# Designing a minibinder against an Rrf2 family regulator

The target is an Rrf2 family transcriptional regulator from Vagococcus lutrae, or possibly one domain of it.

Target sequence: MAFSTKLSVATHMLALIAIFENEEVTSEAMAASIQTNPVVVRKLLSQLNKAGLIETSRGSGKTKLARLAQDISLYNIYNAVEKKQEVFKIHQDTNPACIVGGNIQTVLNETMNDVERHVQQALATVSLQDIVADIQRIDYAKRGK

The binder has 72 residues, and its starting version cannot be placed reliably on the target.

Starting binder: SDDDFDDFDDDFDDALDDLDGDDDDFDDLFFSPEGNELYEEFVEQNGGNSTDLKAFLEFFKEVFRELKEARG

In silico complex, binder last:
Amino acid sequence: MAFSTKLSVATHMLALIAIFENEEVTSEAMAASIQTNPVVVRKLLSQLNKAGLIETSRGSGKTKLARLAQDISLYNIYNAVEKKQEVFKIHQDTNPACIVGGNIQTVLNETMNDVERHVQQALATVSLQDIVADIQRIDYAKRGK
Amino acid sequence: SDDDFDDFDDDFDDALDDLDGDDDDFDDLFFSPEGNELYEEFVEQNGGNSTDLKAFLEFFKEVFRELKEARG
């Protein structure tokens, strides 16, 4: 996996939308909460919309979740904002007459695909609702409630 | 269905889509804290005006190009 903050920033944005669903959460307000710029936020909003995770309310212009937070997984968010990348690079142009050199790429490609699938399955077990609930629980504890 | 995602800025979204090549180095900088520092520098140089996002994209592309050339 390439190391990127896109997944975490997108999850932050969706958590804001979920928690403040009856309010207008502007791209500037999201950028302020994340401490990033509105260009980053607008790019990610476009990706989340294309993936069917958010929508703009007709007539009001407010951004809202297009699905229940419990039906949005970290895998859904990952797939919306991350480019598919090779987990590991595999060397090429090996000797095809060698039993190892002639077969190593096929074997390692399948092995790396299995690793990627396990990561994706793990992301699929965590919902946006899980994240929101944990944020609210931790924040409540901090306020002595 | 009238899923007008929004007139949020169709010209801006088109410019962002044009940037979506396969250049992972671009994305790494764009989404990084360093990318945010470049945005803040741009806004400061532009008289505090944060509304010209398309101009920022052009500024950012030039900085990225220069960084790629310096790495050789």

The target site includes a largely helical stretch from Pro38 to Lys50, the preceding loop at Gln35 to Asn37, and residues such as Lys6, Ser27, Thr56 and Lys83. All structures and binding effects here come from evaluating computer-modelled interfaces, not from measurement. Each step mutates the incumbent, the best binder so far, and is compared with it.

## 1. D27E

The D27E variant is predicted to bind about as strongly as the incumbent. The mutation lengthens an acidic side chain in binder helix 2. Neither version docks reliably, so there are no contacts to compare, and the starting design stays.

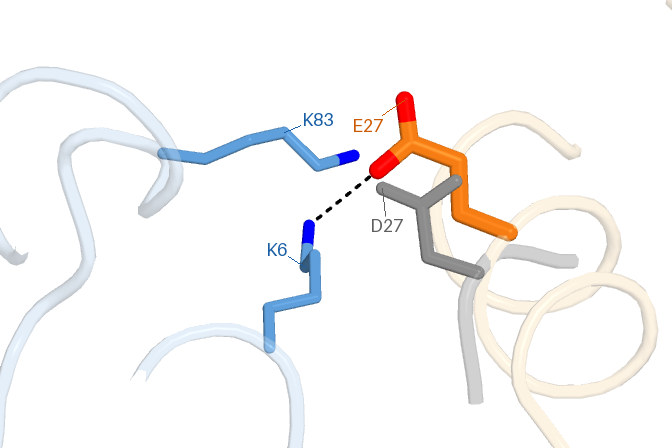
D27E near target Lys6 and Lys83, with the old side chain gray, the new one orange and target residues blue. Dashes in these pictures mark polar contacts in a single prediction; only those that persist from model to model count as bonds in the text.

## 2. D24E/F30W/L53Q

With D24E/F30W/L53Q, predicted target engagement is reduced. Binder helix 2 receives a longer acid and a larger ring, while helix 4 trades leucine for a polar amide. Placement remains uncertain, leaving the decline unexplained, and the set is dropped.

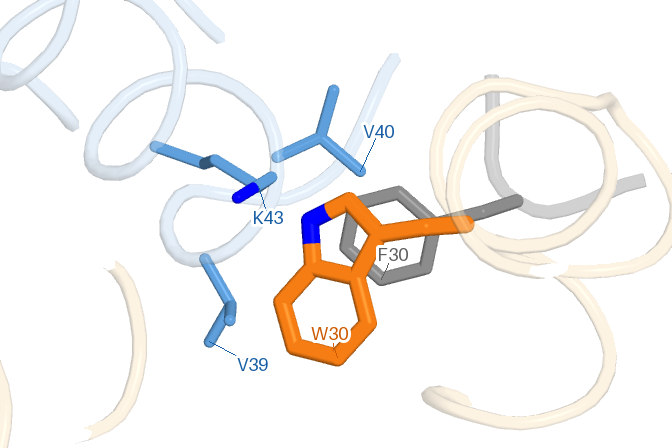
F30W with target Val39, Val40 and Lys43.

## 3. D4S

For D4S, the computed verdict is an equivalent binder. Removing this charge from the binder's opening loop leaves a serine that only grazes target Glu24 and Gly61. Such marginal contact plausibly adds little, and the incumbent stays.

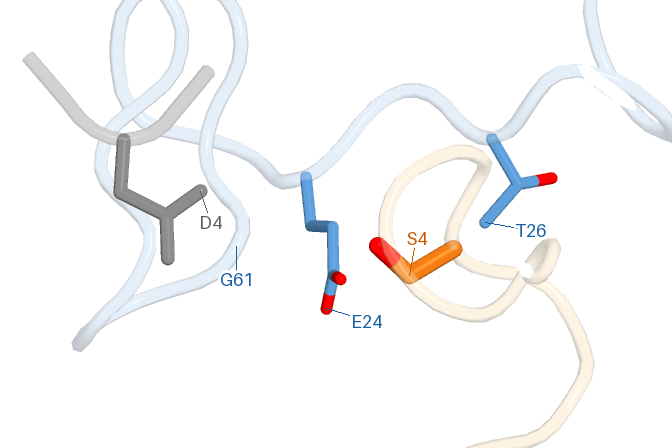
D4S near target Glu24, Thr26 and Gly61, with the old binder laid onto the new pose.

## 4. D2N/F8E/N36R

D2N/F8E/N36R appears to impair binding in the model. The binder's opening loop loses one acid and gains another in place of a ring, while helix 3 gains a positive charge. With no dependable placement, the cause is unclear, and the set is discarded.

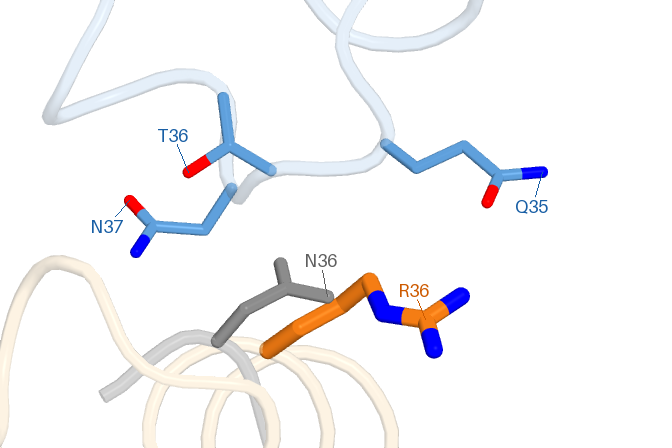
N36R with target Gln35, Thr36 and Asn37.

## 5. F5E

What F5E does to predicted binding is essentially nothing. A glutamate replaces a ring in the binder's opening loop and finds no consistent partner on the target. The incumbent is unchanged.

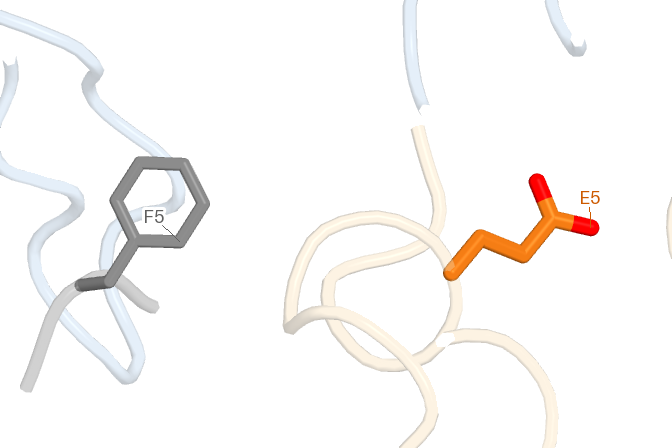
F5E, with the old binder laid onto the new pose and no target residue close enough to draw.

## 6. D13K

The D13K variant is expected to bind about as well as the incumbent. Reversing this charge in binder helix 1 leaves the docking unresolved, and the mutation is not kept.

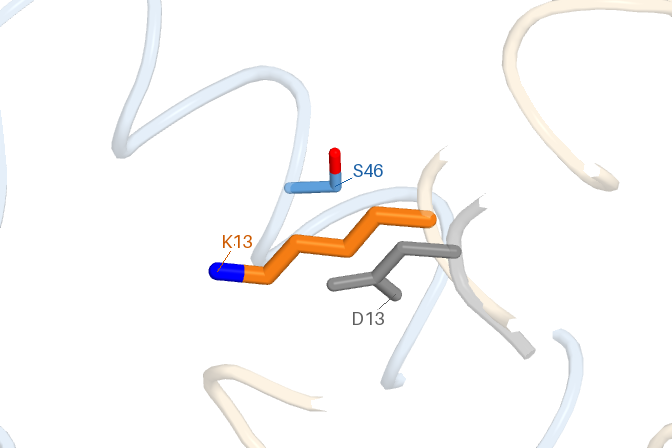
D13K with target Ser46.

## 7. L53H

With L53H, predicted engagement is greatly improved. Where the leucine version had no settled placement, His53 in binder helix 4 rests against target Pro38, Val39 and Arg42 and hydrogen-bonds to Arg42. Histidine combines a compact, flat ring with polar nitrogens, which probably suits this meeting of nonpolar and charged surface. The variant becomes the incumbent.

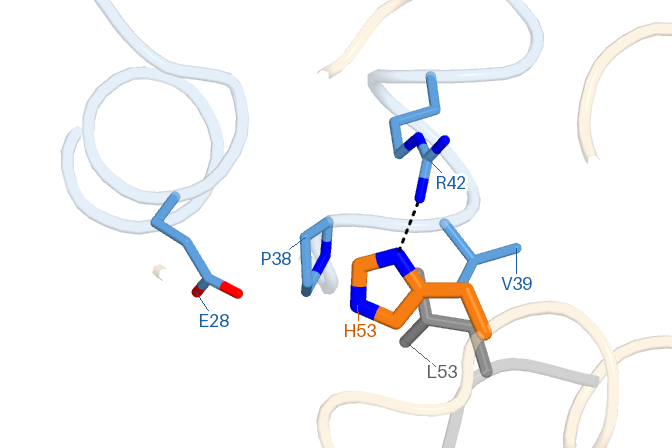
L53H with target Glu28, Pro38, Val39 and Arg42.

## 8. D7E/D13L/F31Y

For D7E/D13L/F31Y, the computed verdict is an improved binder. In the binder's opening loop, Asp7 already hydrogen-bonds to the side chain and backbone of target Ser27 and touches Leu45. The longer Glu7 keeps all this, adding a salt bridge to target Arg42 and a hydrogen bond to it from the binder backbone.

In binder helix 2, Tyr31 retains the phenylalanine's packing against target Lys6, Val40 and Leu44, while its contact with Lys43 becomes a hydrogen bond. Binder residue 13 only brushes target Ser46, before and after. The new polar contacts are plausible contributors, but credit cannot be divided, and all three mutations carry forward.

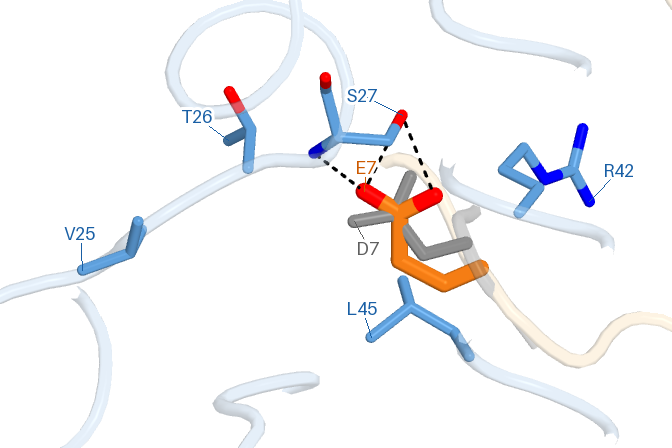
D7E with target Ser27, Arg42 and Leu45.

## 9. F5L/F12L/L16M

F5L/F12L/L16M appears to impair modelled binding severely. Binder Phe5 lies against target Arg42, and Phe12 in helix 1 covers Val39 and Arg42. Leu5 makes no consistent contact, and Leu12 merely skims Arg42. Binder Met16 keeps the leucine's contact with target Lys43 and also reaches Arg42, but Glu7 loses its salt bridge and part of its hold on target Ser27. Removing flat rings from around the arginine may loosen the whole patch. The incumbent stays.

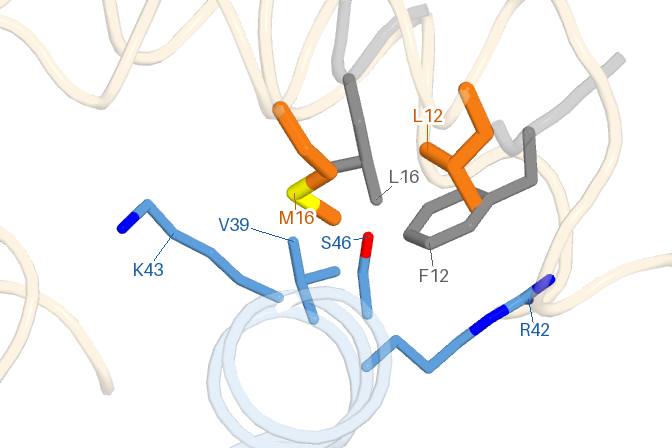
L16M and F12L with target Val39, Arg42, Lys43 and Ser46.

## 10. E7A/N36H/Y39S

What E7A/N36H/Y39S does to predicted binding is reduce it sharply. Alanine removes the binder carboxylate that engages target Ser27 and Arg42. In binder helix 3, histidine replaces an asparagine that touches target Thr36 and hydrogen-bonds to Asn37, and serine replaces a ring lying over Asn37, Pro38 and Val39. The variant no longer docks reliably and is dropped, with no single mutation identifiable as the cause.

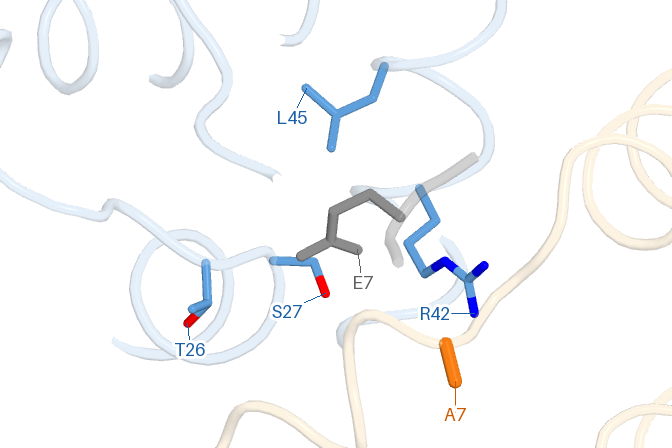
E7A with target Ser27, Arg42 and Leu45, the variant laid onto the earlier design's pose.

## 11. Y39W

The Y39W variant is predicted to bind more strongly than the incumbent. Trp39 in binder helix 3 meets the same target residues as the tyrosine: Asn37, Pro38 and Val39. Its larger ring may cover them more fully. Elsewhere, target Lys83 gains a hydrogen bond from the backbone of binder Asp22 and a salt bridge with Asp24, suggesting a small adjustment in how the binder sits. This variant is the new incumbent.

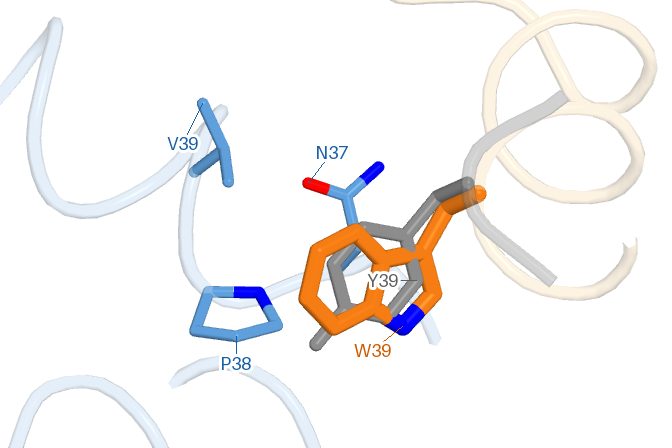
Y39W with target Asn37, Pro38 and Val39.

## 12. F5Y/F12L/H53Y

With F5Y/F12L/H53Y, predicted engagement is greatly reduced. Binder Tyr53 keeps the histidine's packing partners but loses the hydrogen bond to target Arg42. Leu12 gives up target Val39, and Tyr5 touches Thr56 instead of Arg42. The binder shifts, losing hydrogen bonds from Asp6 to target Arg42 and from Glu7 to target Ser27. A new salt bridge between binder Asp20 and target Lys43 apparently cannot compensate, and the set is rejected.

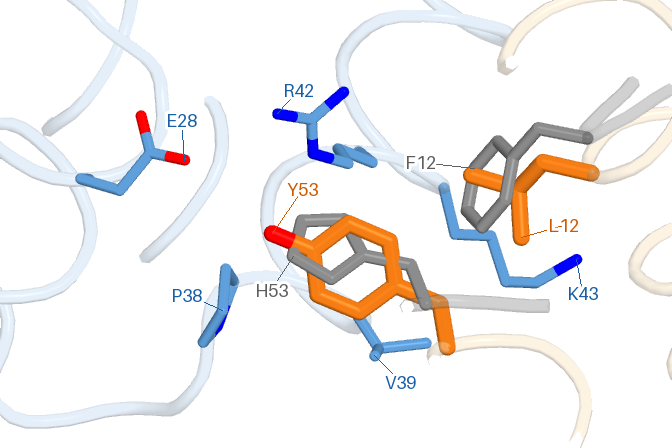
H53Y and F12L with target Pro38, Val39, Arg42 and Lys43.

## 13. F56I

For F56I, the computed verdict is a badly impaired binder. Phe56 in binder helix 4 rests on target Val39, and with isoleucine the complex cannot be placed dependably. Both side chains are hydrophobic, so the ring's size or shape probably matters. Phe56 stays.

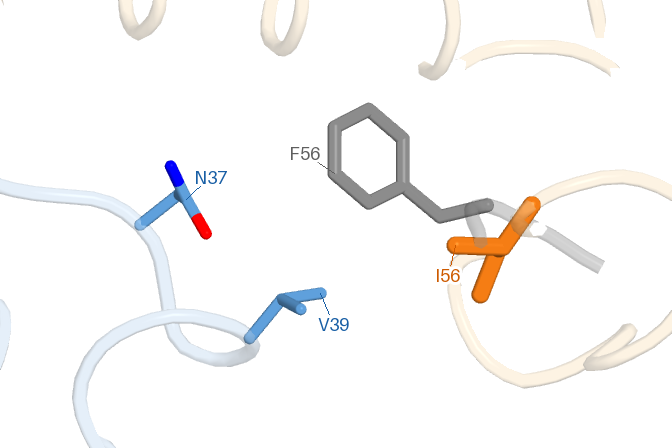
F56I with target Asn37 and Val39.

## 14. F12I

F12I appears to weaken modelled binding substantially. Binder Ile12 still touches target Arg42 but misses Val39. Hydrogen bonds from binder Asp22 to target Lys83 and from Tyr31 to target Lys43 disappear, although binder Asp20 gains a salt bridge to Lys43. Leucine here also lost Val39, suggesting that the ring is needed to span valine and arginine. Phe12 is retained.

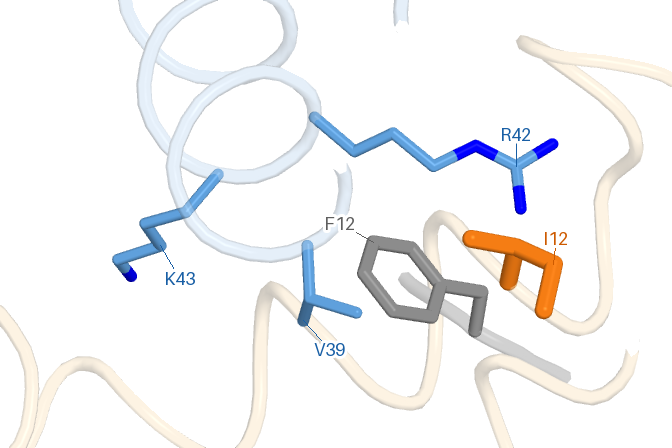
F12I with target Val39, Arg42 and Lys43.

## 15. F8Y

What F8Y does to predicted binding is reduce it greatly. Phe8, in the binder's opening loop, nestles against target Leu45, Asn49 and Thr56, whereas tyrosine keeps only Thr56. Target Arg42 also loses its contact with binder Phe5 and its bonds to Glu7. The added hydroxyl may fit poorly here, displacing the ring and its neighbours. The incumbent stays.

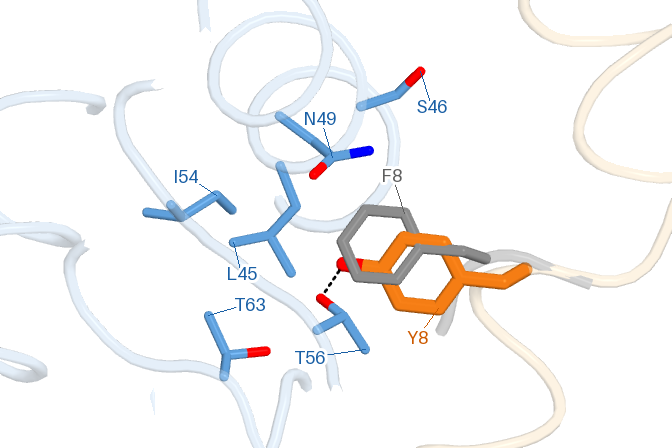
F8Y with target Leu45, Asn49 and Thr56.

## 16. D6G/D22A/D27E

The D6G/D22A/D27E variant is expected to bind less strongly than the incumbent. Binder Ala22 preserves the backbone hydrogen bond to target Lys83, and Glu27 keeps the salt bridges to Lys6 and Lys83 while packing against the latter. Gly6, however, loses the backbone bond to target Arg42.

The binder shifts, gaining bonds to target Lys43 and Gln35 but losing Phe5's contact with Arg42 and Glu7's hydrogen bonds to Ser27. Glycine's flexibility could unsettle the opening loop, though it is not tested alone. The set is dropped.

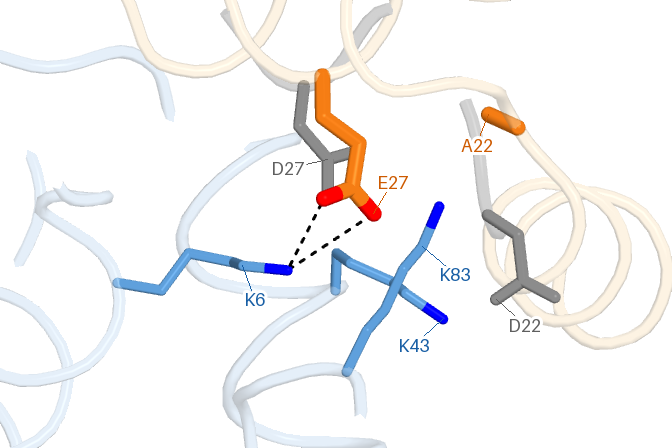
D27E and D22A with target Lys6, Lys43 and Lys83.

## 17. E7S

With E7S, predicted engagement falls steeply. Binder Ser7 keeps only the backbone hydrogen bond to target Arg42, giving up the salt bridge and the contacts with Ser27 and Leu45. Neighbouring Asp6 also loses its bond to Arg42. A short, neutral hydroxyl seems unable to replace the carboxylate, so Glu7 stays.

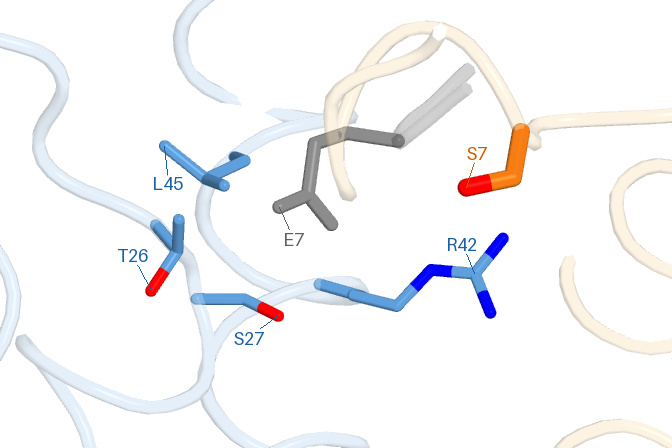
E7S with target Ser27, Arg42 and Leu45.

## 18. E7V

For E7V, the computed verdict is an impaired binder. Binder Val7 touches target Leu45 but loses the polar contacts with Ser27 and Arg42, and Phe5 also leaves Arg42. The retained nonpolar contact may explain why the decline is milder than with serine. The mutation is not kept.

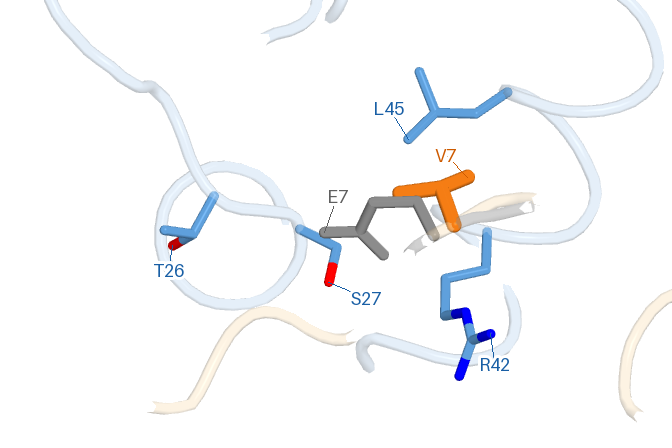
E7V with target Ser27, Arg42 and Leu45.

## 19. F56M

F56M appears to impair modelled binding severely. Replacing the binder ring that rests on target Val39 again leaves no trustworthy placement. Since flexible methionine and branched isoleucine both fall short, a broad, rigid face is probably what suits this spot. The incumbent stays.

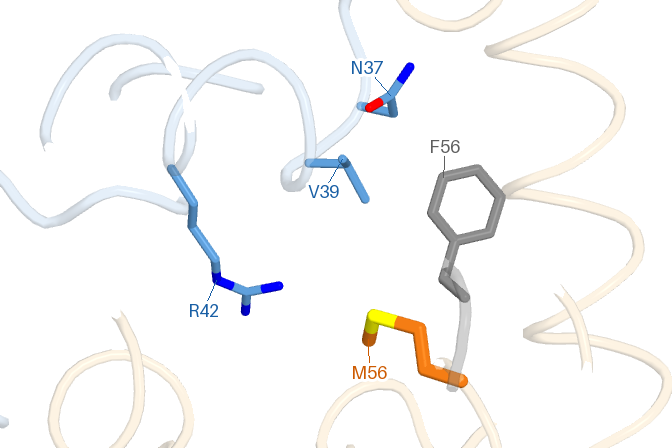
F56M with target Asn37, Val39 and Arg42.

## What the target asks of a binder

The best design carries D7E/D13L/F31Y/Y39W/L53H. It is predicted to bind far better than the starting design, with a confidently modelled interface.

Final binder: SDDDFDEFDDDFLDALDDLDGDDDDFDDLFYSPEGNELWEEFVEQNGGNSTDHKAFLEFFKEVFRELKEARG

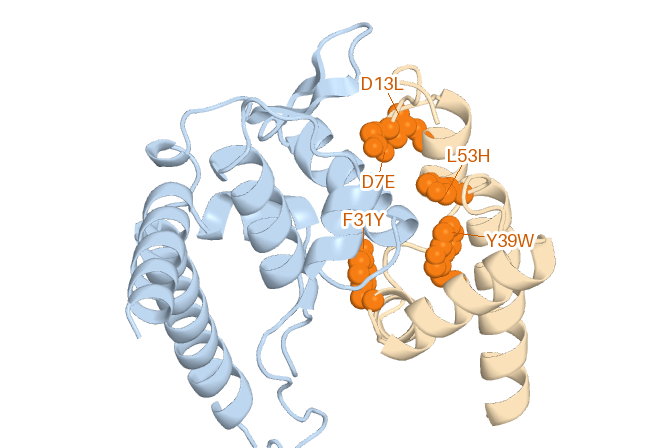
The final complex, with the target pale blue, the binder pale orange and side chains that differ from the start as orange spheres.

The predictions favor rings around target Pro38, Val39 and Arg42. On the binder, that means histidine at 53 for packing and hydrogen bonding, phenylalanine at 12 and 56, and tryptophan over tyrosine at 39. Binder Phe30 and Leu57 complete the cover over Val39.

In the binder's opening loop, they favor glutamate at 7, linking target Ser27 and Arg42, and phenylalanine at 8 against Leu45, Asn49 and Thr56. The target's lysines meet polar partners: binder Tyr31 bonds to Lys43, Asp17 pairs with Lys50, Asp24 with Lys83, and Asp27 with Lys6 and Lys83. Evidence for these pairings is weaker, since none is tested alone in a well-placed complex.

The predictions argue against aliphatic replacements at binder positions 12 and 56, an added hydroxyl at 8, and loss of the acid at 7. Extra contacts with target Lys43 do not appear to make up for a loosened hold on Val39, Arg42 or Ser27.